# Substitutions in a minibinder for ABHD11

The target is sn-1-specific diacylglycerol lipase ABHD11 from Trichonephila inaurata madagascariensis.

Target sequence: MIILWIANISFSQLFFAPMKLAYKVFEPVNGSNTRLSPLIFLHGIALSKEYWGNIPQIIANNTGRKAYVPDTRNHGESFWSEEFNDQLLMEDLFCFMDDIKAPKAVLIGHSMGGFIACKATLTAVRNS

Starting binder: MIDQILAYLDNIDENDDFLAIFLPSDYDDSLSDKENLKKNYPGFSDDDYDILAKIQSKAPFQKI

Predicted starting complex, target first:
Amino acid sequence: MIILWIANISFSQLFFAPMKLAYKVFEPVNGSNTRLSPLIFLHGIALSKEYWGNIPQIIANNTGRKAYVPDTRNHGESFWSEEFNDQLLMEDLFCFMDDIKAPKAVLIGHSMGGFIACKATLTAVRNS
Amino acid sequence: MIDQILAYLDNIDENDDFLAIFLPSDYDDSLSDKENLKKNYPGFSDDDYDILAKIQSKAPFQKI
């Protein structure tokens, strides 16, 4: 019993580790207001972090909010996996938020990115 | 797009938890926010769409 418990925890943690995402950071030109939640821009299917162009910098400058622009799995410079579904896309986002130390964020989602934002927002609201 | 995002961010406070701005690819200004969400993001429950529409109401859709 104890051996199976230890082995199961080890394998579970290795198999369920979310994908680390490639990303770009846009800092406000006049400095970030650390009291404000950061922005996370989520691109649509078949796109990448480059979809947003200069929009994240403009928004960051006007709001004082730091902006993060990741590539979701199987897009841009992020890693590729045969495992691709909406649950995994949301889990990658939550892990990304942990990696950047952002317990709160404003999600800005286009197309598929909007669907990820819907799912993440509903999950956060219902678990609070 | 930029104006919609800025308007939304002006209407929230710094203590709001998870917040989202949904940029649907196929917005129809003849439909409500809830109807636009259902059209663009199918597969949620009716209660889910009520929650999402309430979040979106802080920055109503604007034509891009």

Every structure and binding outcome here is computed rather than measured.

## Leu9 to Phe, Glu14 to Ala, Phe44 to Glu

What's the verdict on these binder substitutions? Unfavourable, with weaker predicted binding than the starting baseline. Binder Phe44 lies against target Phe115, Cys118, Lys119 and Leu122, whereas Glu44 reaches only Leu122, and its charge probably suits this largely nonpolar patch poorly. Ala14 also loses a salt bridge to target Arg35, while Phe9 keeps leucine's partners.

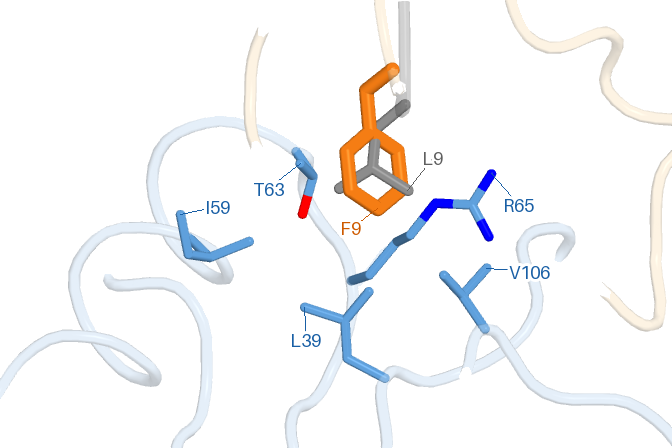
Leu9 to Phe, with the old side chain gray, the new one orange, and target Leu39, Thr63, Arg65 and Val106 blue. Dashes in these pictures mark polar contacts in a single prediction; the text goes by what most predictions agree on, which may be fewer bonds.

## Glu14 to Asp, Phe22 to Gln, Leu23 to Trp

Does this set help, hurt or prove neutral? It is predicted to be neutral, so the baseline stays. The binder shifts, and its positions 22 and 23 leave target Trp52, Ala117 and Cys118 for the area around target Leu4. New contacts, including a salt bridge from Asp14 to target Arg65, may offset the losses.

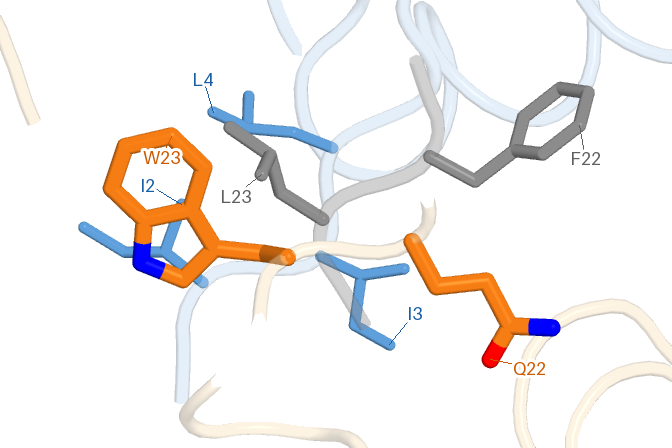
Leu23 to Trp and Phe22 to Gln near target Ile2, Ile3 and Leu4, with the old binder overlaid on the new pose.

## Phe18 to Tyr, Asp33 to Thr, Ile64 to Leu

Would you expect these substitutions to loosen the binder's hold? No, the modelled hold tightens, and this mutant becomes the baseline. The contacts don't explain why: Tyr18 keeps target Ala124 but loses Phe94, Met97 and Leu107, and binder positions 33 and 64 have no lasting target contact.

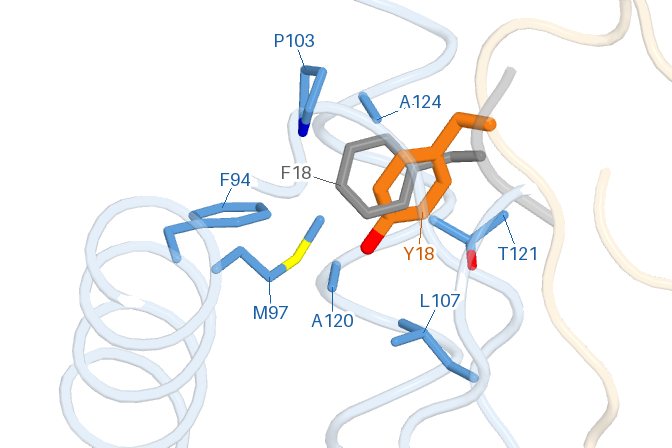
Phe18 to Tyr beside target Phe94, Met97, Leu107 and Ala124.

## Glu14 to Phe, Phe44 to Ala, Leu64 to Phe

Does this combination favour binding or disfavour it? It disfavours it, by prediction. Ala44 is too short to reach the target patch around Phe115 and Leu122, and Phe14 trades the salt bridge to target Arg35 for contact with Leu36. Either loss could matter.

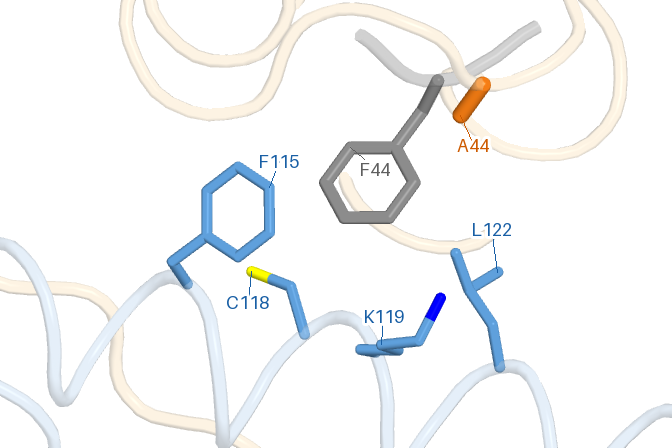
Phe44 to Ala facing target Phe115, Cys118, Lys119 and Leu122.

## Asp16 to Gln, Ala20 to Arg, Ile51 to Arg

Is this mutant an improvement over the baseline? No, it is a predicted step backward. Arg20 gains backbone hydrogen bonds to target Ala105 and Leu107, but Arg51 brings a positive charge close to target Arg126, suggesting repulsion. Binder Glu14 also loses its salt bridge.

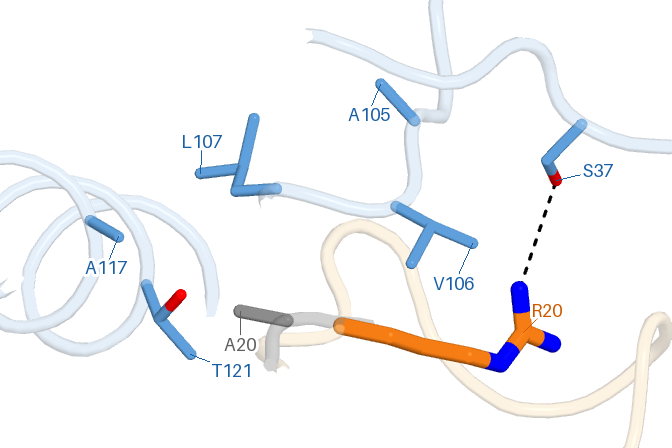
Ala20 to Arg alongside target Ala105, Val106 and Leu107.

## Leu19 to Asn, Ile21 to Leu, Gln62 to Lys

Would these substitutions be a step backward? No, they are a computed step forward and join the baseline. The binder strand keeps its backbone bonds to target Leu107 and Gly109. Asn19 gains packing against target Val106 as position 21 loses its own, and binder Glu14 leaves target Arg35 to hydrogen-bond with Ser37. No single substitution can be credited.

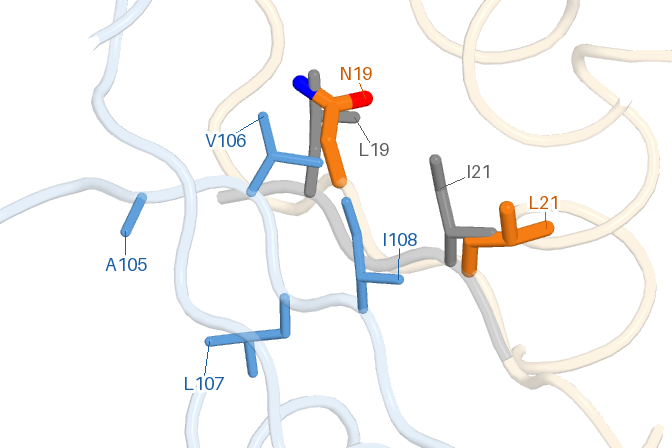
Leu19 to Asn and Ile21 to Leu along target Ala105 through Ile108.

## Ile5 to Asp, Leu9 to Lys, Leu21 to Phe

What's the verdict on this mutant? Unfavourable, with weaker binding expected. Asp5 and Lys9 give up packing against target Ile59, Ile108, Leu39 and Val106, plausibly because charges fit that greasy surface badly. The binder moves, and its position 21 loses the backbone pairing.

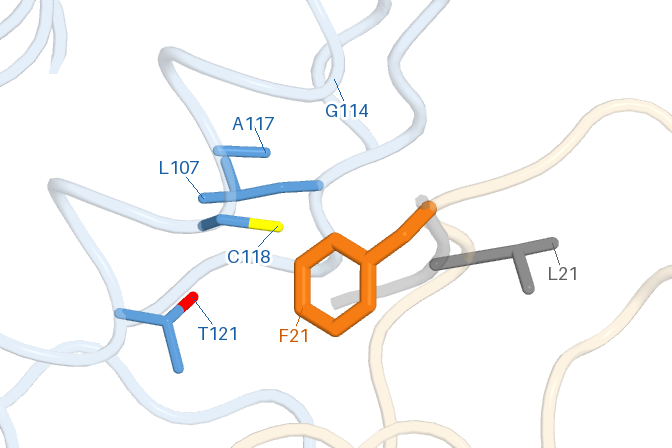
Leu21 to Phe with target Leu107, Gly114, Ala117 and Cys118.

## Asn15 to Gln, Asp17 to Lys, Ala20 to Ile

How would you rate this set: helpful, harmful or neutral? Harmful to predicted binding. Ile20 adds contact with target Ala117 and Thr121, but binder Tyr18 loses the hydrogen bonds it makes in the baseline to target Ala124 and Ser128. The bulkier side chain may displace the tyrosine.

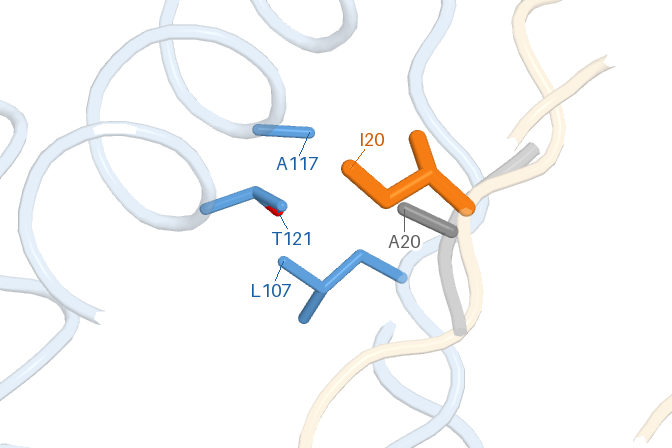
Ala20 to Ile beside target Leu107, Ala117 and Thr121.

## Ile2 to Val, Leu6 to Met, Phe22 to His

Do these substitutions favour or disfavour binding? They are predicted to disfavour it. Val2 and Met6 retain their partners on the target helix around Ile59. The more polar His22, however, leaves target Ala117 and Cys118 for Trp5 as the binder repositions, and binder Asn19 unpairs from the target strand.

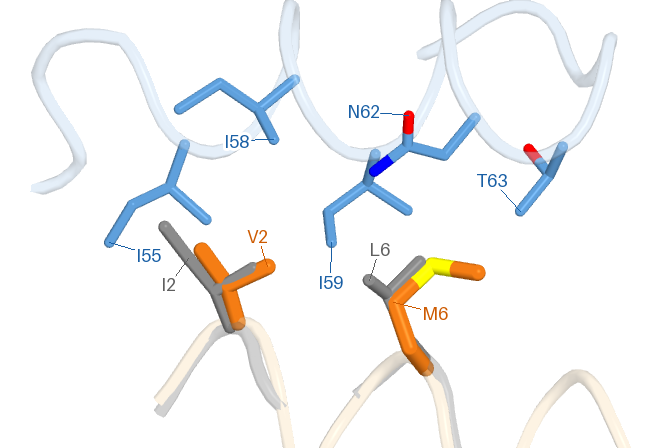
Ile2 to Val and Leu6 to Met against target Ile55, Ile58, Ile59 and Asn62.

## Leu9 to Asn, Glu14 to Trp, Phe22 to Tyr

Does this mutant improve on the baseline? No, its computed binding is on par, and it is set aside. Tyr22 preserves the ring's packing and adds a hydrogen bond to target Thr121, while Asn9 bonds to target Arg65. These gains may balance the loss of Leu9's packing and Glu14's polar contacts.

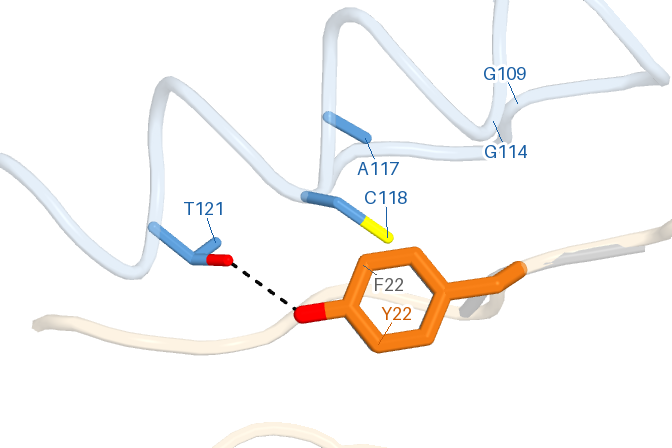
Phe22 to Tyr near target Ala117, Cys118 and Thr121.

## Ala20 to Leu, Leu23 to Phe, Ile51 to Val

Would this combination set the binder back? Yes, predicted binding worsens. Leu20 touches target Ala117 while binder Phe22 loses that contact, hinting at competition for space. Phe23 keeps its backbone bonds but exchanges target Trp52 for Ile108 and His110.

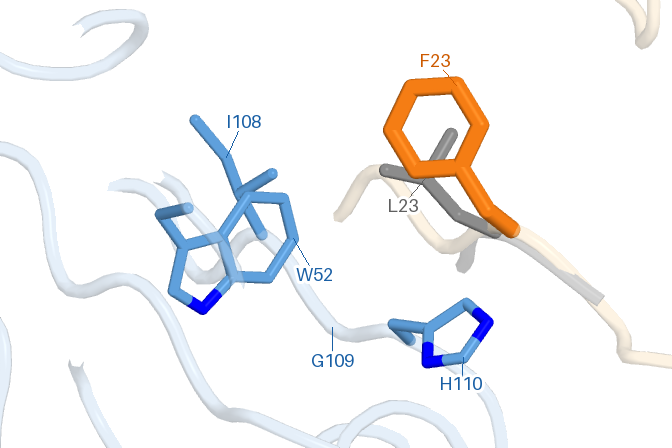
Leu23 to Phe among target Trp52, Ile108, Gly109 and His110.

## Leu6 to Asn, Phe22 to Pro, Leu23 to Gln

What's the verdict here? Strongly unfavourable, with far weaker modelled binding. The binder settles differently, its positions 19 and 23 unpair from the target strand, and Asn6 only grazes target Ile59. Proline lacks both an aromatic ring and a backbone NH, so it may undermine packing and strand shape together.

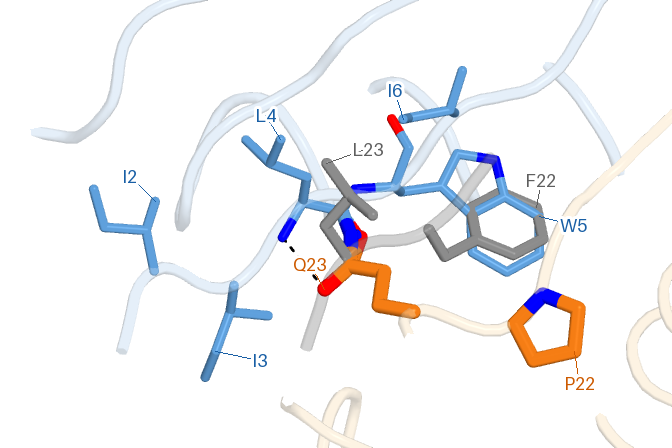
Leu23 to Gln and Phe22 to Pro near target Ile2 through Ile6, with the old binder overlaid on the new pose.

## Leu21 to Met, Leu23 to Tyr, Asp48 to Trp

Does this set help, hurt or make no difference? It hurts predicted binding. The strand's backbone bonds survive, but Tyr23 loses target Trp52, and uncharged Trp48 cannot preserve the salt bridge to target Arg126. Their new packing apparently fails to compensate.

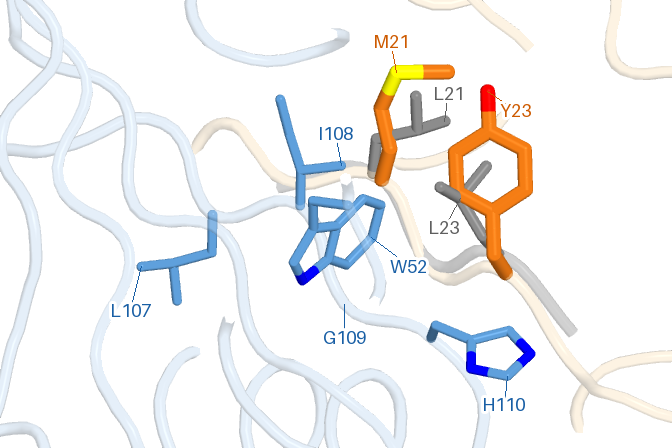
Leu23 to Tyr and Leu21 to Met with target Trp52 and Leu107 through His110.

## Leu9 to Gln, Tyr18 to Ile, Leu23 to Val

Would you expect this mutant to hold the target more loosely? Yes, its computed hold loosens. Ile18 finds nonpolar contacts, including target Met97, but has no hydroxyl to bond with target Ala124 and Ser128. Gln9 also loses target Leu39 and Val106, and Val23 loses target Trp52.

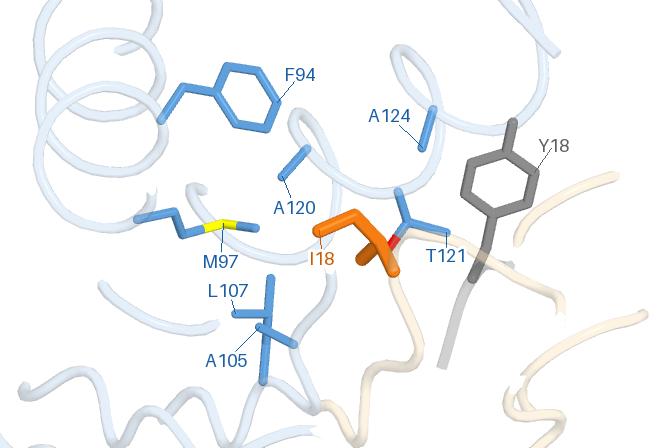
Tyr18 to Ile amid target Met97, Leu107, Thr121 and Ala124.

## Glu14 to Leu, Leu23 to Val, Phe44 to Val

Is binding favoured or disfavoured by this trio? Heavily disfavoured, in the prediction. Leu14 forfeits hydrogen bonds to target Ser37 and the baseline's salt bridge to target Arg65. Val23 misses target Trp52, and Val44 retains only target Leu122. Weakening separate regions at once may explain the large drop.

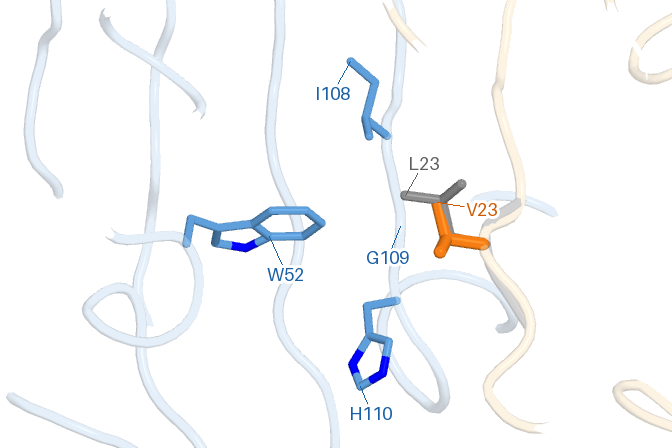
Leu23 to Val beside target Trp52, Gly109 and His110.

## Ile5 to Thr, Leu9 to Glu, Glu14 to Leu

Is this mutant better than the baseline? No, it is predicted to be far worse. Polar Thr5 and charged Glu9 lose their hold on the target's nonpolar face, and Leu14 sheds glutamate's polar bonds. The binder shifts, probably because its first helix is poorly anchored.

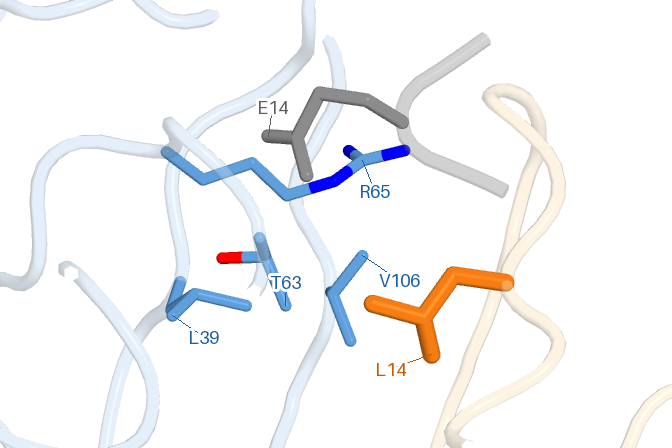
Glu14 to Leu near target Arg65 and Val106, with the old binder overlaid on the new pose.

## Ile2 to Ser, Phe22 to Leu, Leu23 to Ile

Would these substitutions be a step backward? Yes, modelled binding worsens. Small, polar Ser2 scarcely reaches target Ile55, Ile58 and Ile59. Leu22 loses target Ala117, and Ile23 keeps target Trp52 but drops a backbone bond to Ser111. Thinner hydrophobic packing is a plausible cause.

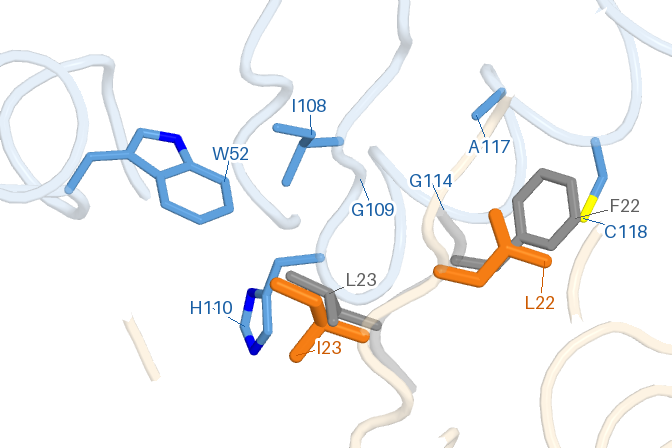
Leu23 to Ile and Phe22 to Leu with target Trp52, His110, Ala117 and Cys118.

## Asn15 to Asp, Pro24 to Phe, Leu64 to Ile

Would this mutant lose ground against the baseline? No, predicted binding improves, and it becomes the baseline. The contacts offer no clear reason. Asp15 only brushes target Lys104, though their opposite charges may attract, and Phe24 and Ile64 make no stable target contact. Nearby, binder Leu23 gains packing against target Gly109 and His110 but loses its bond to Ser111.

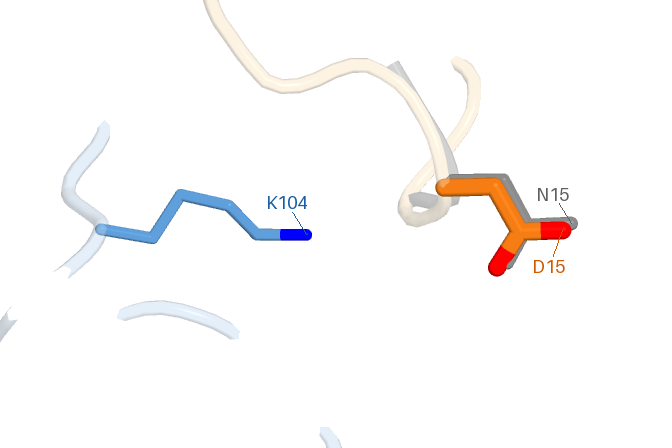
Asn15 to Asp near target Lys104.

## What this target wants from a binder

The best design overall is that last mutant, predicted to bind far better than the start, with a confidently modelled interface. It carries Asp15, Tyr18, Asn19, Leu21, Phe24, Thr33 and Lys62, with position 64 back to isoleucine.

Final binder: MIDQILAYLDNIDEDDDYNALFLFSDYDDSLSTKENLKKNYPGFSDDDYDILAKIQSKAPFKKI

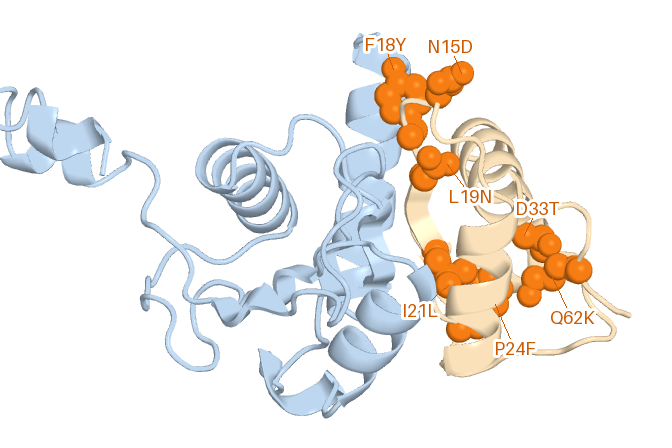
The final complex, with the target pale blue, the binder pale orange and side chains that differ from the start as orange spheres.

The predictions favour a binder whose backbone at positions 19, 21 and 23 pairs with target Leu107 and Gly109, flanked by hydrophobic packing. On one side, binder Ile2, Ile5, Leu6 and Leu9 cover the surface around target Ile59 and Val106, and binder Leu23 meets target Trp52. On the other, aromatic rings at binder positions 22, 41 and 44 gather around target Cys118, with binder Ile51 and Leu52 against target Leu122.

At the edges, the predictions favour polar partners: Glu14 for target Ser37 and Arg65, Tyr18 for target Ala124 and Ser128, and Asp48 for target Arg126.

They argue against enlarging binder Ala20, removing the ring at 44, or placing charges at 5 and 9, proline at 22 or a positive charge at 51. Because the substitutions come in groups, these preferences remain inferences, and the neutral mutants suggest that new contacts can offset losses at binder positions 9, 14, 22 and 23.